The target is an (S)-ureidoglycine aminohydrolase cupin domain-containing protein from Gammaproteobacteria. Its binding site spans several strands and their adjoining loops, mixing hydrophobic side chains and exposed backbone with both acidic and basic residues.

Target sequence, possibly one domain of the protein: MSRLNTVVQHPADAPEEGYINPAILLAGNPLLQKWAPDCIADDKIKVGVMGGEPGTNRSIKDGVFEFCYLIEGGIELTEDGCEPKLYHAGDTFYMEPGYKGQWRTIETYKKVYVCVYGLDNPQ

Starting minibinder, 69 residues: MDKEEVKKIVKEVFEEQSENFGYEEYFLYSSKEFVSEVIRKTGNEELAKEALKEYKKLKKIILELLKEV

Predicted starting complex, target first:
């Protein structure tokens, strides 16, 4: 099996639809779209594409690193105690293990993401 | 395929799902992830295929309820 994989930013197959985990929902009721991720290294690494409609949720990276490339849309990320940051299509960003903040979708987004699980939080 | 075996594995995976997804925004298994989980637990691909049919019904109900939140 090849170890080189292509991430298709605009998958042709239909995504699975969903809604925000009620435990982290703060505002709205955004419809989500998820394409099944590639799960690598015993599910320690996930690579995928997902999207969501306007709404706000808690964003907590407990032992998780997440790198994102924003394909479409606009979002505002606000780390606890910090000023908000605005991102649009074409932007990249990442959250370190231990990150706590909120994710506000302003304009329906689609992202490529890479998550690494099972990491230590700082301190 | 034994219908009770199918229902048992669907219930088991569903009950563990909140622990497996933690704080993730999309907290339900995709079809691929669900099948992989059943195969990991049972070693039985045919059971995974039948169980997926039942999981999709459960998932549909959950999503219909969440739509109204």
């Amino acid at each position: 099996m090849s170890r080189l994989n292509t991430v298709v930013q605009h998958p042709a197959d239909a995504p699975e639809e969903g809604y925000i985990n009620p435990a982290i929902l703060l505002a709205g009721n955004p419809l989500l779209q998820k394409w099944a991720p590639d799960c690598i290294a015993d599910d320690k690494i996930k690579v995928g594409v997902m999207g969501g409609e306007p709404g706000t949720n808690r964003s907590i990276k407990d032992g998780v690193f997440e790198f994102c490339y924003l394909i479409e849309g606009g979002i505002e990320l606000t780390e606890d105690g910090c000023e908000p940051k605005l991102y649009h299509a074409g932007d990249t960003f990442y959250m370190e293990p231990g990150y706590k903040g909120q994710w506000r979708t302003i304009e329906t987004y689609k992202k490529v993401y890479v998550c690494v699980y099972g990491l230590d939080n700082p301190q | 395929m034994d219908k009770e075996e199918v229902k048992k594995i669907v219930k088991e995976v569903f009950e563990e799902q909140s622990e497996n997804f933690g704080y993730e925004e999309y907290f339900l298994y995709s079809s691929k992830e669900f099948v992989s989980e059943v195969i990991r637990k049972t070693g039985n691909e045919e059971l995974a295929k039948e169980a997926l049919k039942e999981y999709k019904k459960l998932k549909k109900i959950i999503l219909e309820l969440l739509k109204e939140v």

All structures and binding outcomes described here are computed predictions, not measurements. The binder lays a loop, including Y26 and F27, across the site, while its second and third helices supply salt bridges and further packing. Each trial makes substitutions in the best binder so far, called the parent, and they carry forward only if the variant improves on it.

Trial 1 makes Y29F, and in silico the affinity is on par with the parent's. This loop position only grazes target E16, and as phenylalanine also target K46. The hydroxyl seems dispensable, although neighboring binder residues lose hydrogen bonds to target N21.

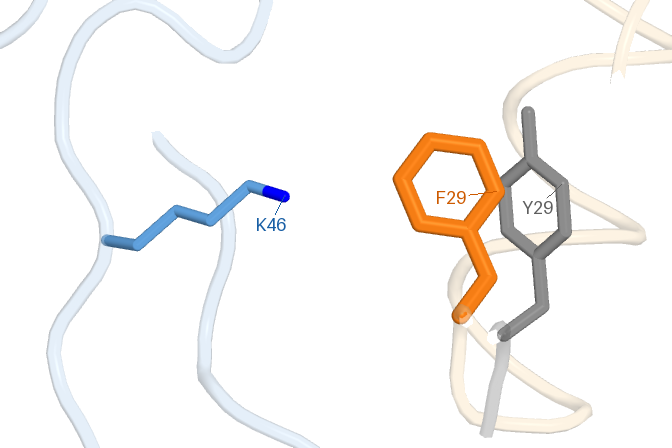
Y29F beside target K46, with the old side chain gray, the new one orange and the target blue. In every panel, a dashed line is a polar contact in that particular model; the text goes by what most predictions agree on, which may be fewer bonds.

Trial 2 sets N20R against the parent, and predicted binding is equivalent. The loop asparagine has no steady target contact, and arginine merely brushes target D43 without forming a salt bridge.

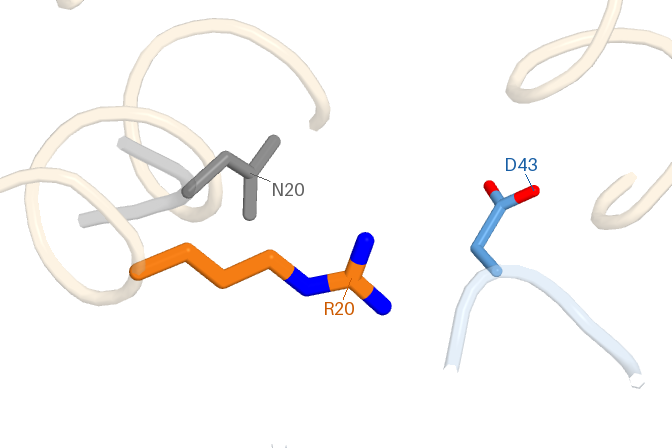
N20R beside target D43.

In trial 3, L66Q appears to impair modelled binding. On the third helix, leucine rests against target Y19 and P22, whereas the polar glutamine keeps Y19 but lets go of P22. That lost hydrophobic contact may explain the decline, along with lost hydrogen bonds between the binder's loop and target N21.

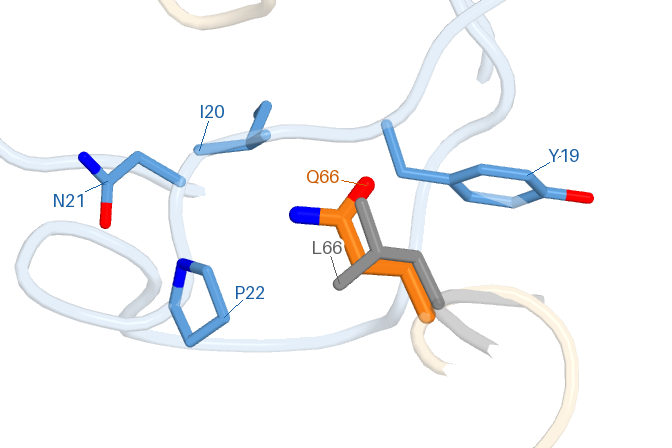
L66Q with target Y19, I20, N21 and P22.

Trial 4, V69L: no change in predicted binding. The longer terminal side chain reaches target P22, but this added packing brings no evident benefit.

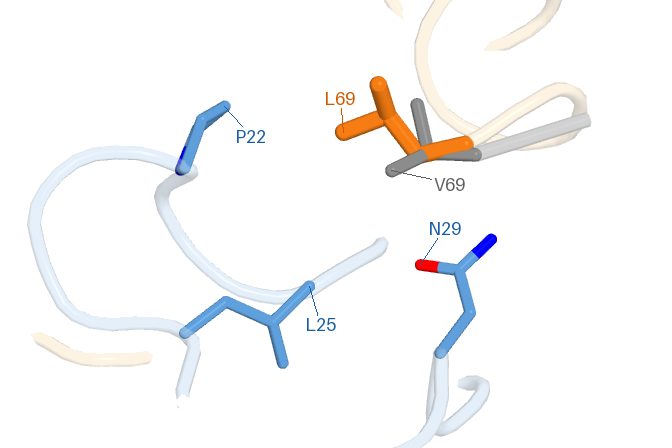
V69L with target P22, L25 and N29.

Trial 5 combines N20R/Y23G/F27V, and computed affinity declines. Glycine gives up the tyrosine's packing against target I24 and I60, and valine cannot replace the phenylalanine against target I20, N21 and P22. Arginine remains peripheral. Lost aromatic surface is a plausible cause, but the substitutions cannot be judged separately here.

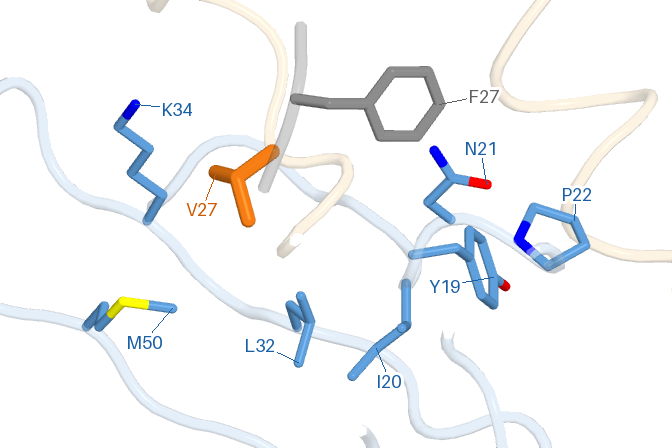
F27V with target Y19 to P22, L32, K34 and M50.

Trial 6 compares S30T/L66Q with the parent: predicted binding is better, and both are kept. In the loop, serine contacts only target A36, while threonine, with its extra methyl group, also meets target E16 and K34. Glutamine again loses target P22 but now hydrogen-bonds to the backbone of target I20. Since L66Q alone was unfavorable, threonine probably drives the gain.

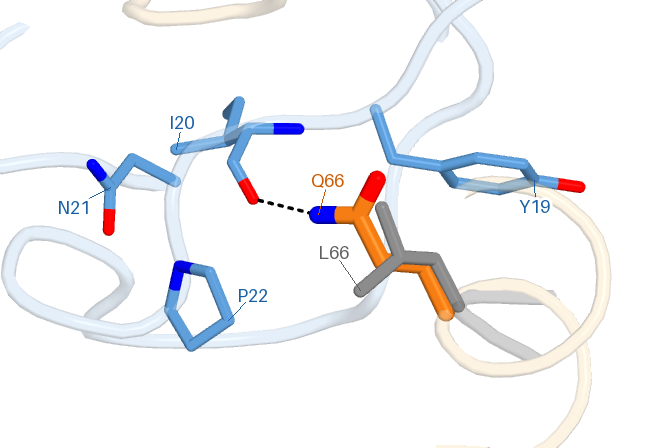
L66Q against target Y19 to P22.

In trial 7, E37Q/L63A appears to weaken predicted binding. On the second helix, glutamine replaces a like-charge approach to target D43 with a hydrogen bond. On the third, alanine loses the leucine's contact with target G18. Covering a glycine takes reach, and this loss may outweigh the electrostatic relief.

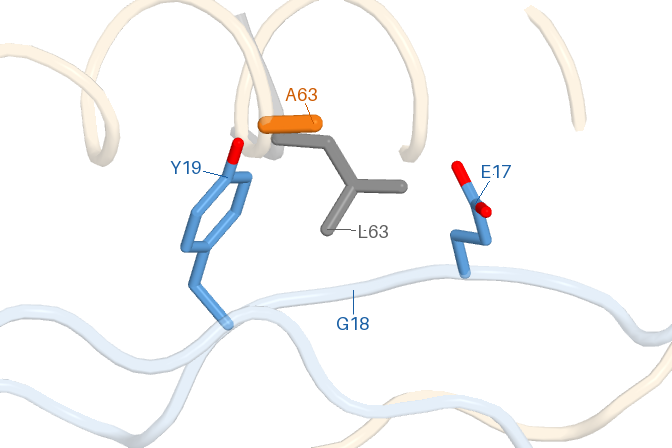
L63A with target E17, G18 and Y19.

Trial 8, F21P/Y29F/V69L: a better predicted binder, and the new parent. Binder position 21 shifts its packing from target I24 to A23, positions 29 and 69 stay marginal, and binder S31 regains a hydrogen bond to target E16. Proline may help by stiffening the loop. The other two substitutions were neutral on the earlier parent, but proline itself is not isolated.

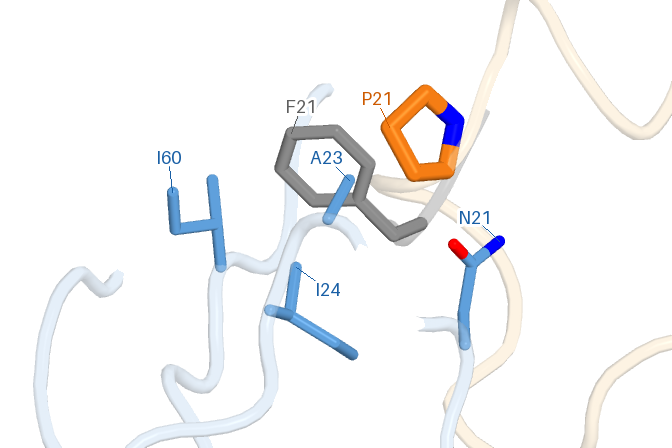
F21P with target N21, A23, I24 and I60.

Trial 9 makes Y26H/R40K, and affinity falls in silico. Tyrosine lies against target E17, G18, L32 and K34 and hydrogen-bonds to the E17 backbone; the smaller histidine makes only glancing contacts. Lysine gains a salt bridge to target D43, apparently too little to compensate.

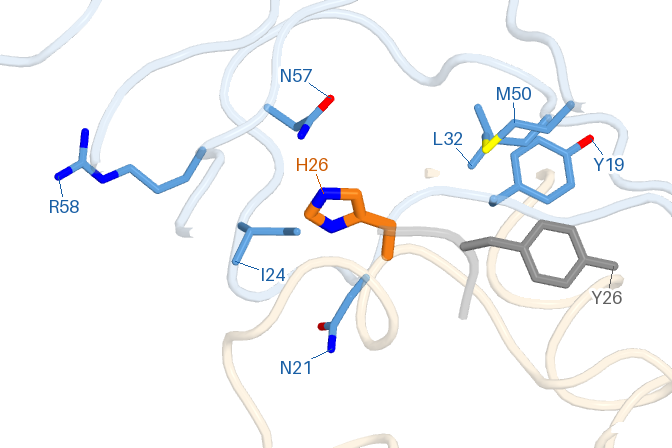
Y26H among target residues including Y19, N21, I24 and L32.

Trial 10 sets T30K/Q66W against the parent, and predicted binding is far worse. No reliable complex emerges, so the new contacts are unknown. Lysine could be repelled by target K34, and tryptophan may be too bulky for the glutamine's place beside target Y19 and I20.

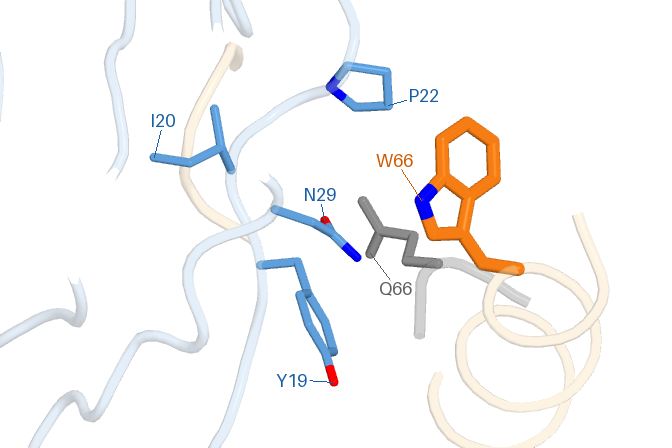
Q66W laid onto the parent's pose, with target Y19, I20, P22 and N29.

In trial 11, E33Q appears to impair modelled binding severely. The second-helix glutamate bridges target K34 and K46 and rests against target P37. Glutamine is nearly the same size but neutral, and the variant cannot be placed with confidence. This single substitution suggests that the charge anchors the interface.

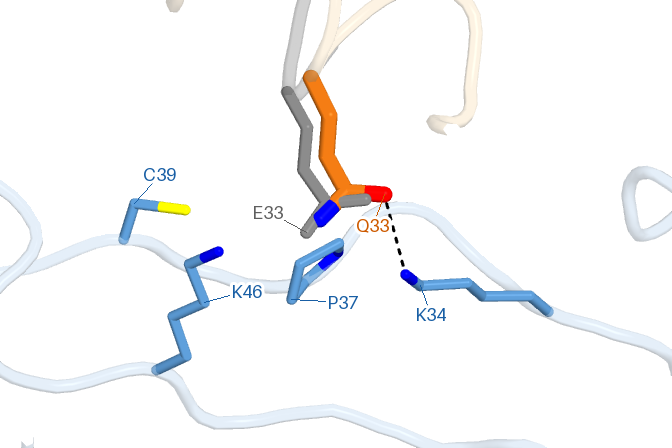
E33Q with target K34, P37, C39 and K46.

Trial 12, G22L/S36D: a worse predicted binder. Leucine finds no lasting contact and may restrict the loop. Aspartate loses the serine's hydrogen bond to target D43, whose charge it shares. Binder E24 and Y26 also lose their hydrogen bonds to the target, so either substitution may disturb more than its own position.

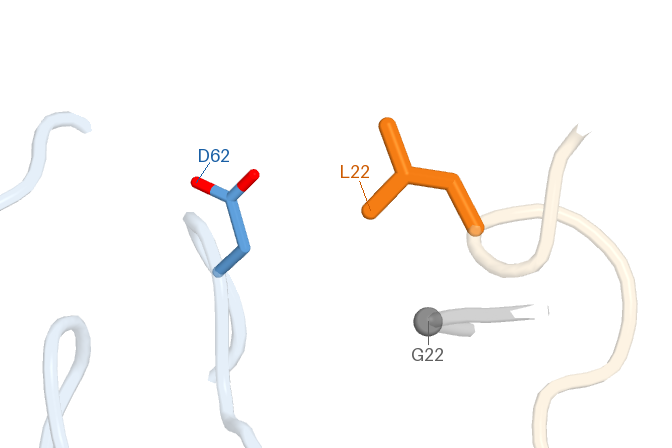
G22L near target D62, with the parent laid onto the new pose.

Trial 13 makes P21F/E37N, and computed affinity drops below the parent's. Phenylalanine contacts target N21 in place of A23, while asparagine removes the like charge near target D43 without bonding to it. Binder Y26 loses its hold on target E17 and G18, consistent with a role for proline in organizing the loop.

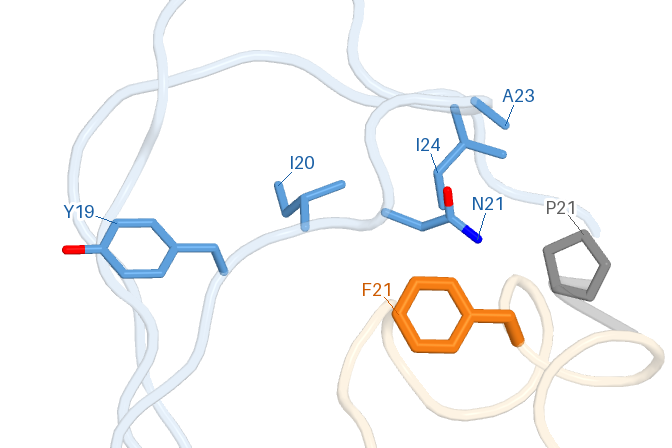
P21F with target Y19, I20, N21, A23 and I24.

Trial 14 compares F29K/E37V/K67R with the parent: the prediction is far worse, with no dependable structure to explain it. Lysine may be unwelcome near target K46, valine is a poor helix former, and arginine may alter the packing against target Y19.

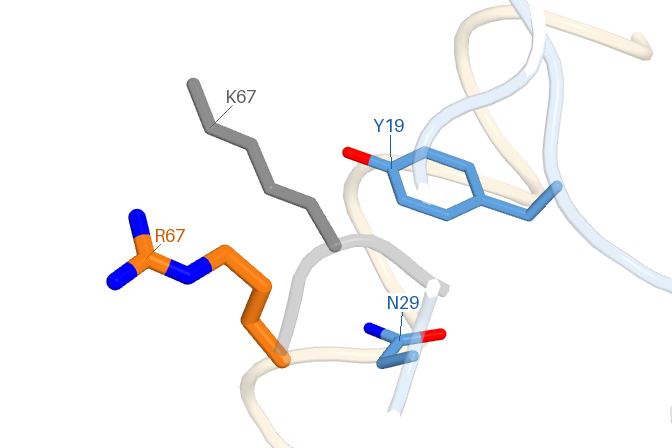
K67R laid onto the parent's pose, with target Y19 and N29.

In trial 15, E25R/K32R/R40Y appears to weaken predicted binding greatly. Reversing the charge at binder position 25 trades a salt bridge to target K111 and packing against M50 for contact with target I24. Binder R32, though still positive, loses the lysine's bonds to target D38 and the P37 backbone. Tyrosine's new packing against target D42 seems a poor exchange.

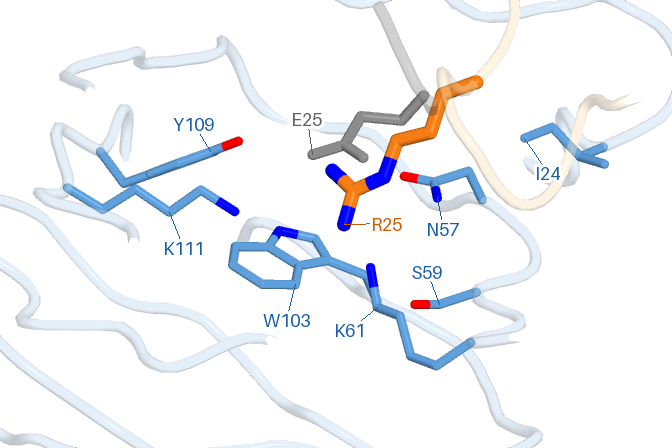
E25R among target residues including I24, K61 and K111.

Trial 16, Y23G: a better predicted binder, which becomes the parent. Tyrosine, by now lying against target V64, gives way to a glycine that only skims target I24, I60 and K61. The contacts do not explain the gain, though glycine may let the loop settle more comfortably. Its showing in trial 5 may therefore reflect the accompanying substitutions or the different parent.

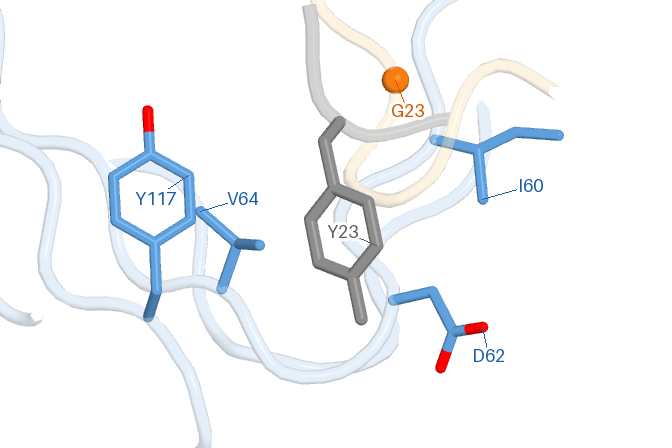
Y23G with target I60, D62, V64 and Y117.

Trial 17 makes N20R, and in silico the affinity declines sharply. In this parent, asparagine lies against target N21. Arginine moves to target Y117, and binder E25 and F27 lose their backbone pairing with target N21 and Y19, despite new contacts elsewhere. A substitution that was neutral in trial 2 is now costly, probably because the loop sits differently.

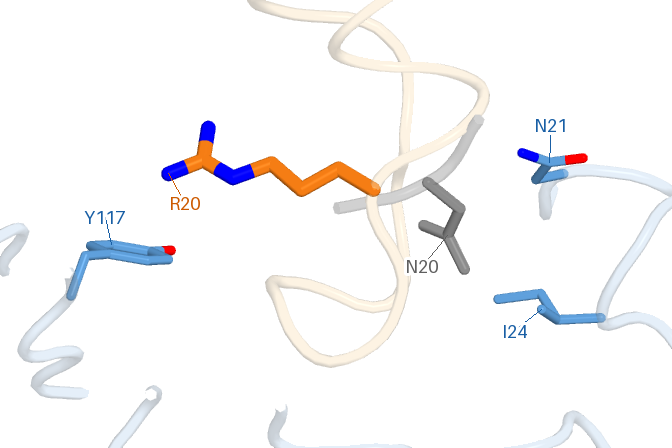
N20R with target N21, I24 and Y117.

Trial 18 sets E24Q/K67D against the parent, and predicted binding is much worse. Glutamine loses the glutamate's hydrogen bond to target Y117, perhaps because an amide is a weaker acceptor, and binder E25 loses its backbone pairing with target N21. Aspartate keeps contact with target Y19 and adds a hydrogen bond, so suspicion falls on E24Q, without proof.

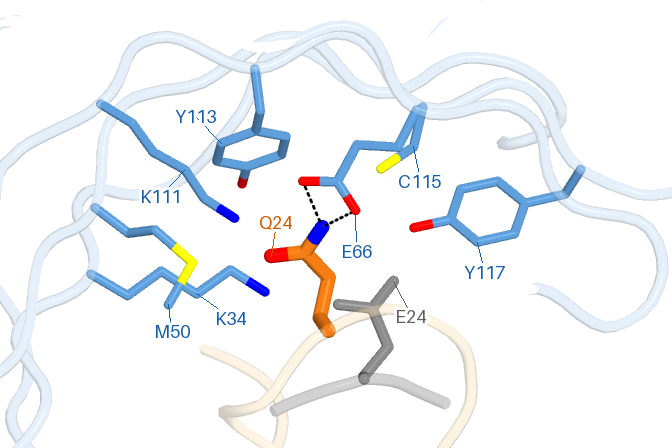
E24Q among target residues including Y113, C115 and Y117.

In trial 19, Q17N appears to impair modelled binding greatly. The first-helix glutamine hydrogen-bonds through its backbone to target N21, whereas asparagine makes no steady contact. The binder shifts, its Y26 replacing E25 as backbone partner of target N21 and losing the bond to target E17. One methylene less may be enough to put the loop out of register.

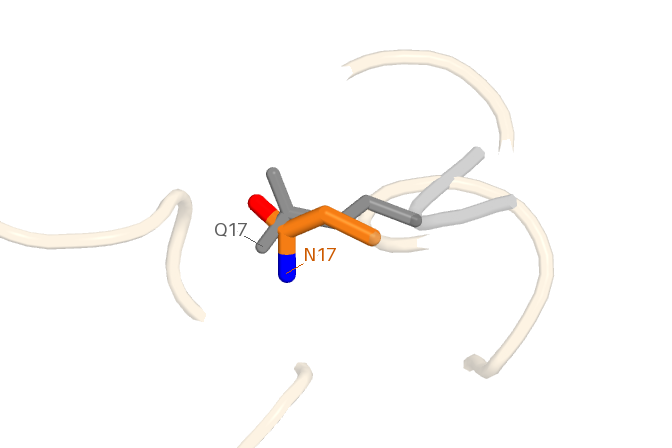
Q17N, with no target residue close enough to be drawn.

The best design is that of trial 16, carrying F21P/Y23G/Y29F/S30T/L66Q/V69L, and it is predicted to bind far better than the starting binder, with a confidently modelled interface.

Final sequence: MDKEEVKKIVKEVFEEQSENPGGEEYFLFTSKEFVSEVIRKTGNEELAKEALKEYKKLKKIILELQKEL

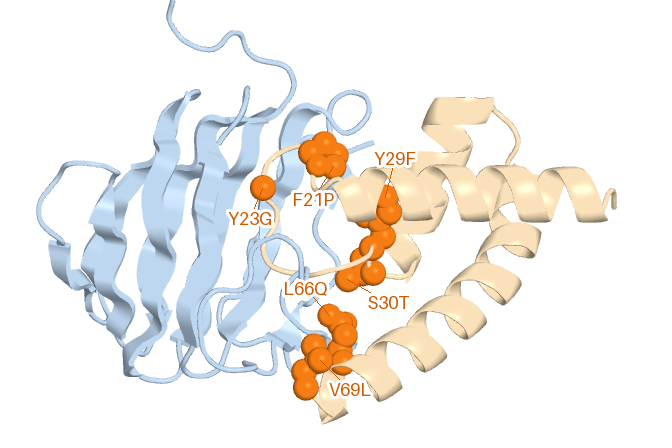
The final complex, with the target pale blue, the binder pale orange and the substituted side chains as orange spheres.

For this target, the predictions favor a binder loop that pairs its backbone with target Y19 and N21, supported by binder Q17 and N20. They favor aromatic side chains at binder positions 26 and 27, the tyrosine against target E17, G18, L32 and K34 and the phenylalanine against target N21 and P22. Threonine suits binder position 30, glycine 23, and probably proline 21, while E24 supplies an acceptor for target Y117.

On the helices, the favored arrangement has binder E33 between target K34 and K46, binder K32 and K59 opposite target D38 and E16, and binder S36 bonded to target D43. Binder L63, Q66 and K67 cover target G18 to I20. The predictions argue against neutralizing binder E33, shortening Q17 or placing arginine at 20 in the final loop. Less directly, they warn against shrinking binder residues 26, 27 or 63, putting positive charge at 25, 29 or 30, and gaining a peripheral contact at the expense of the loop's backbone pairing.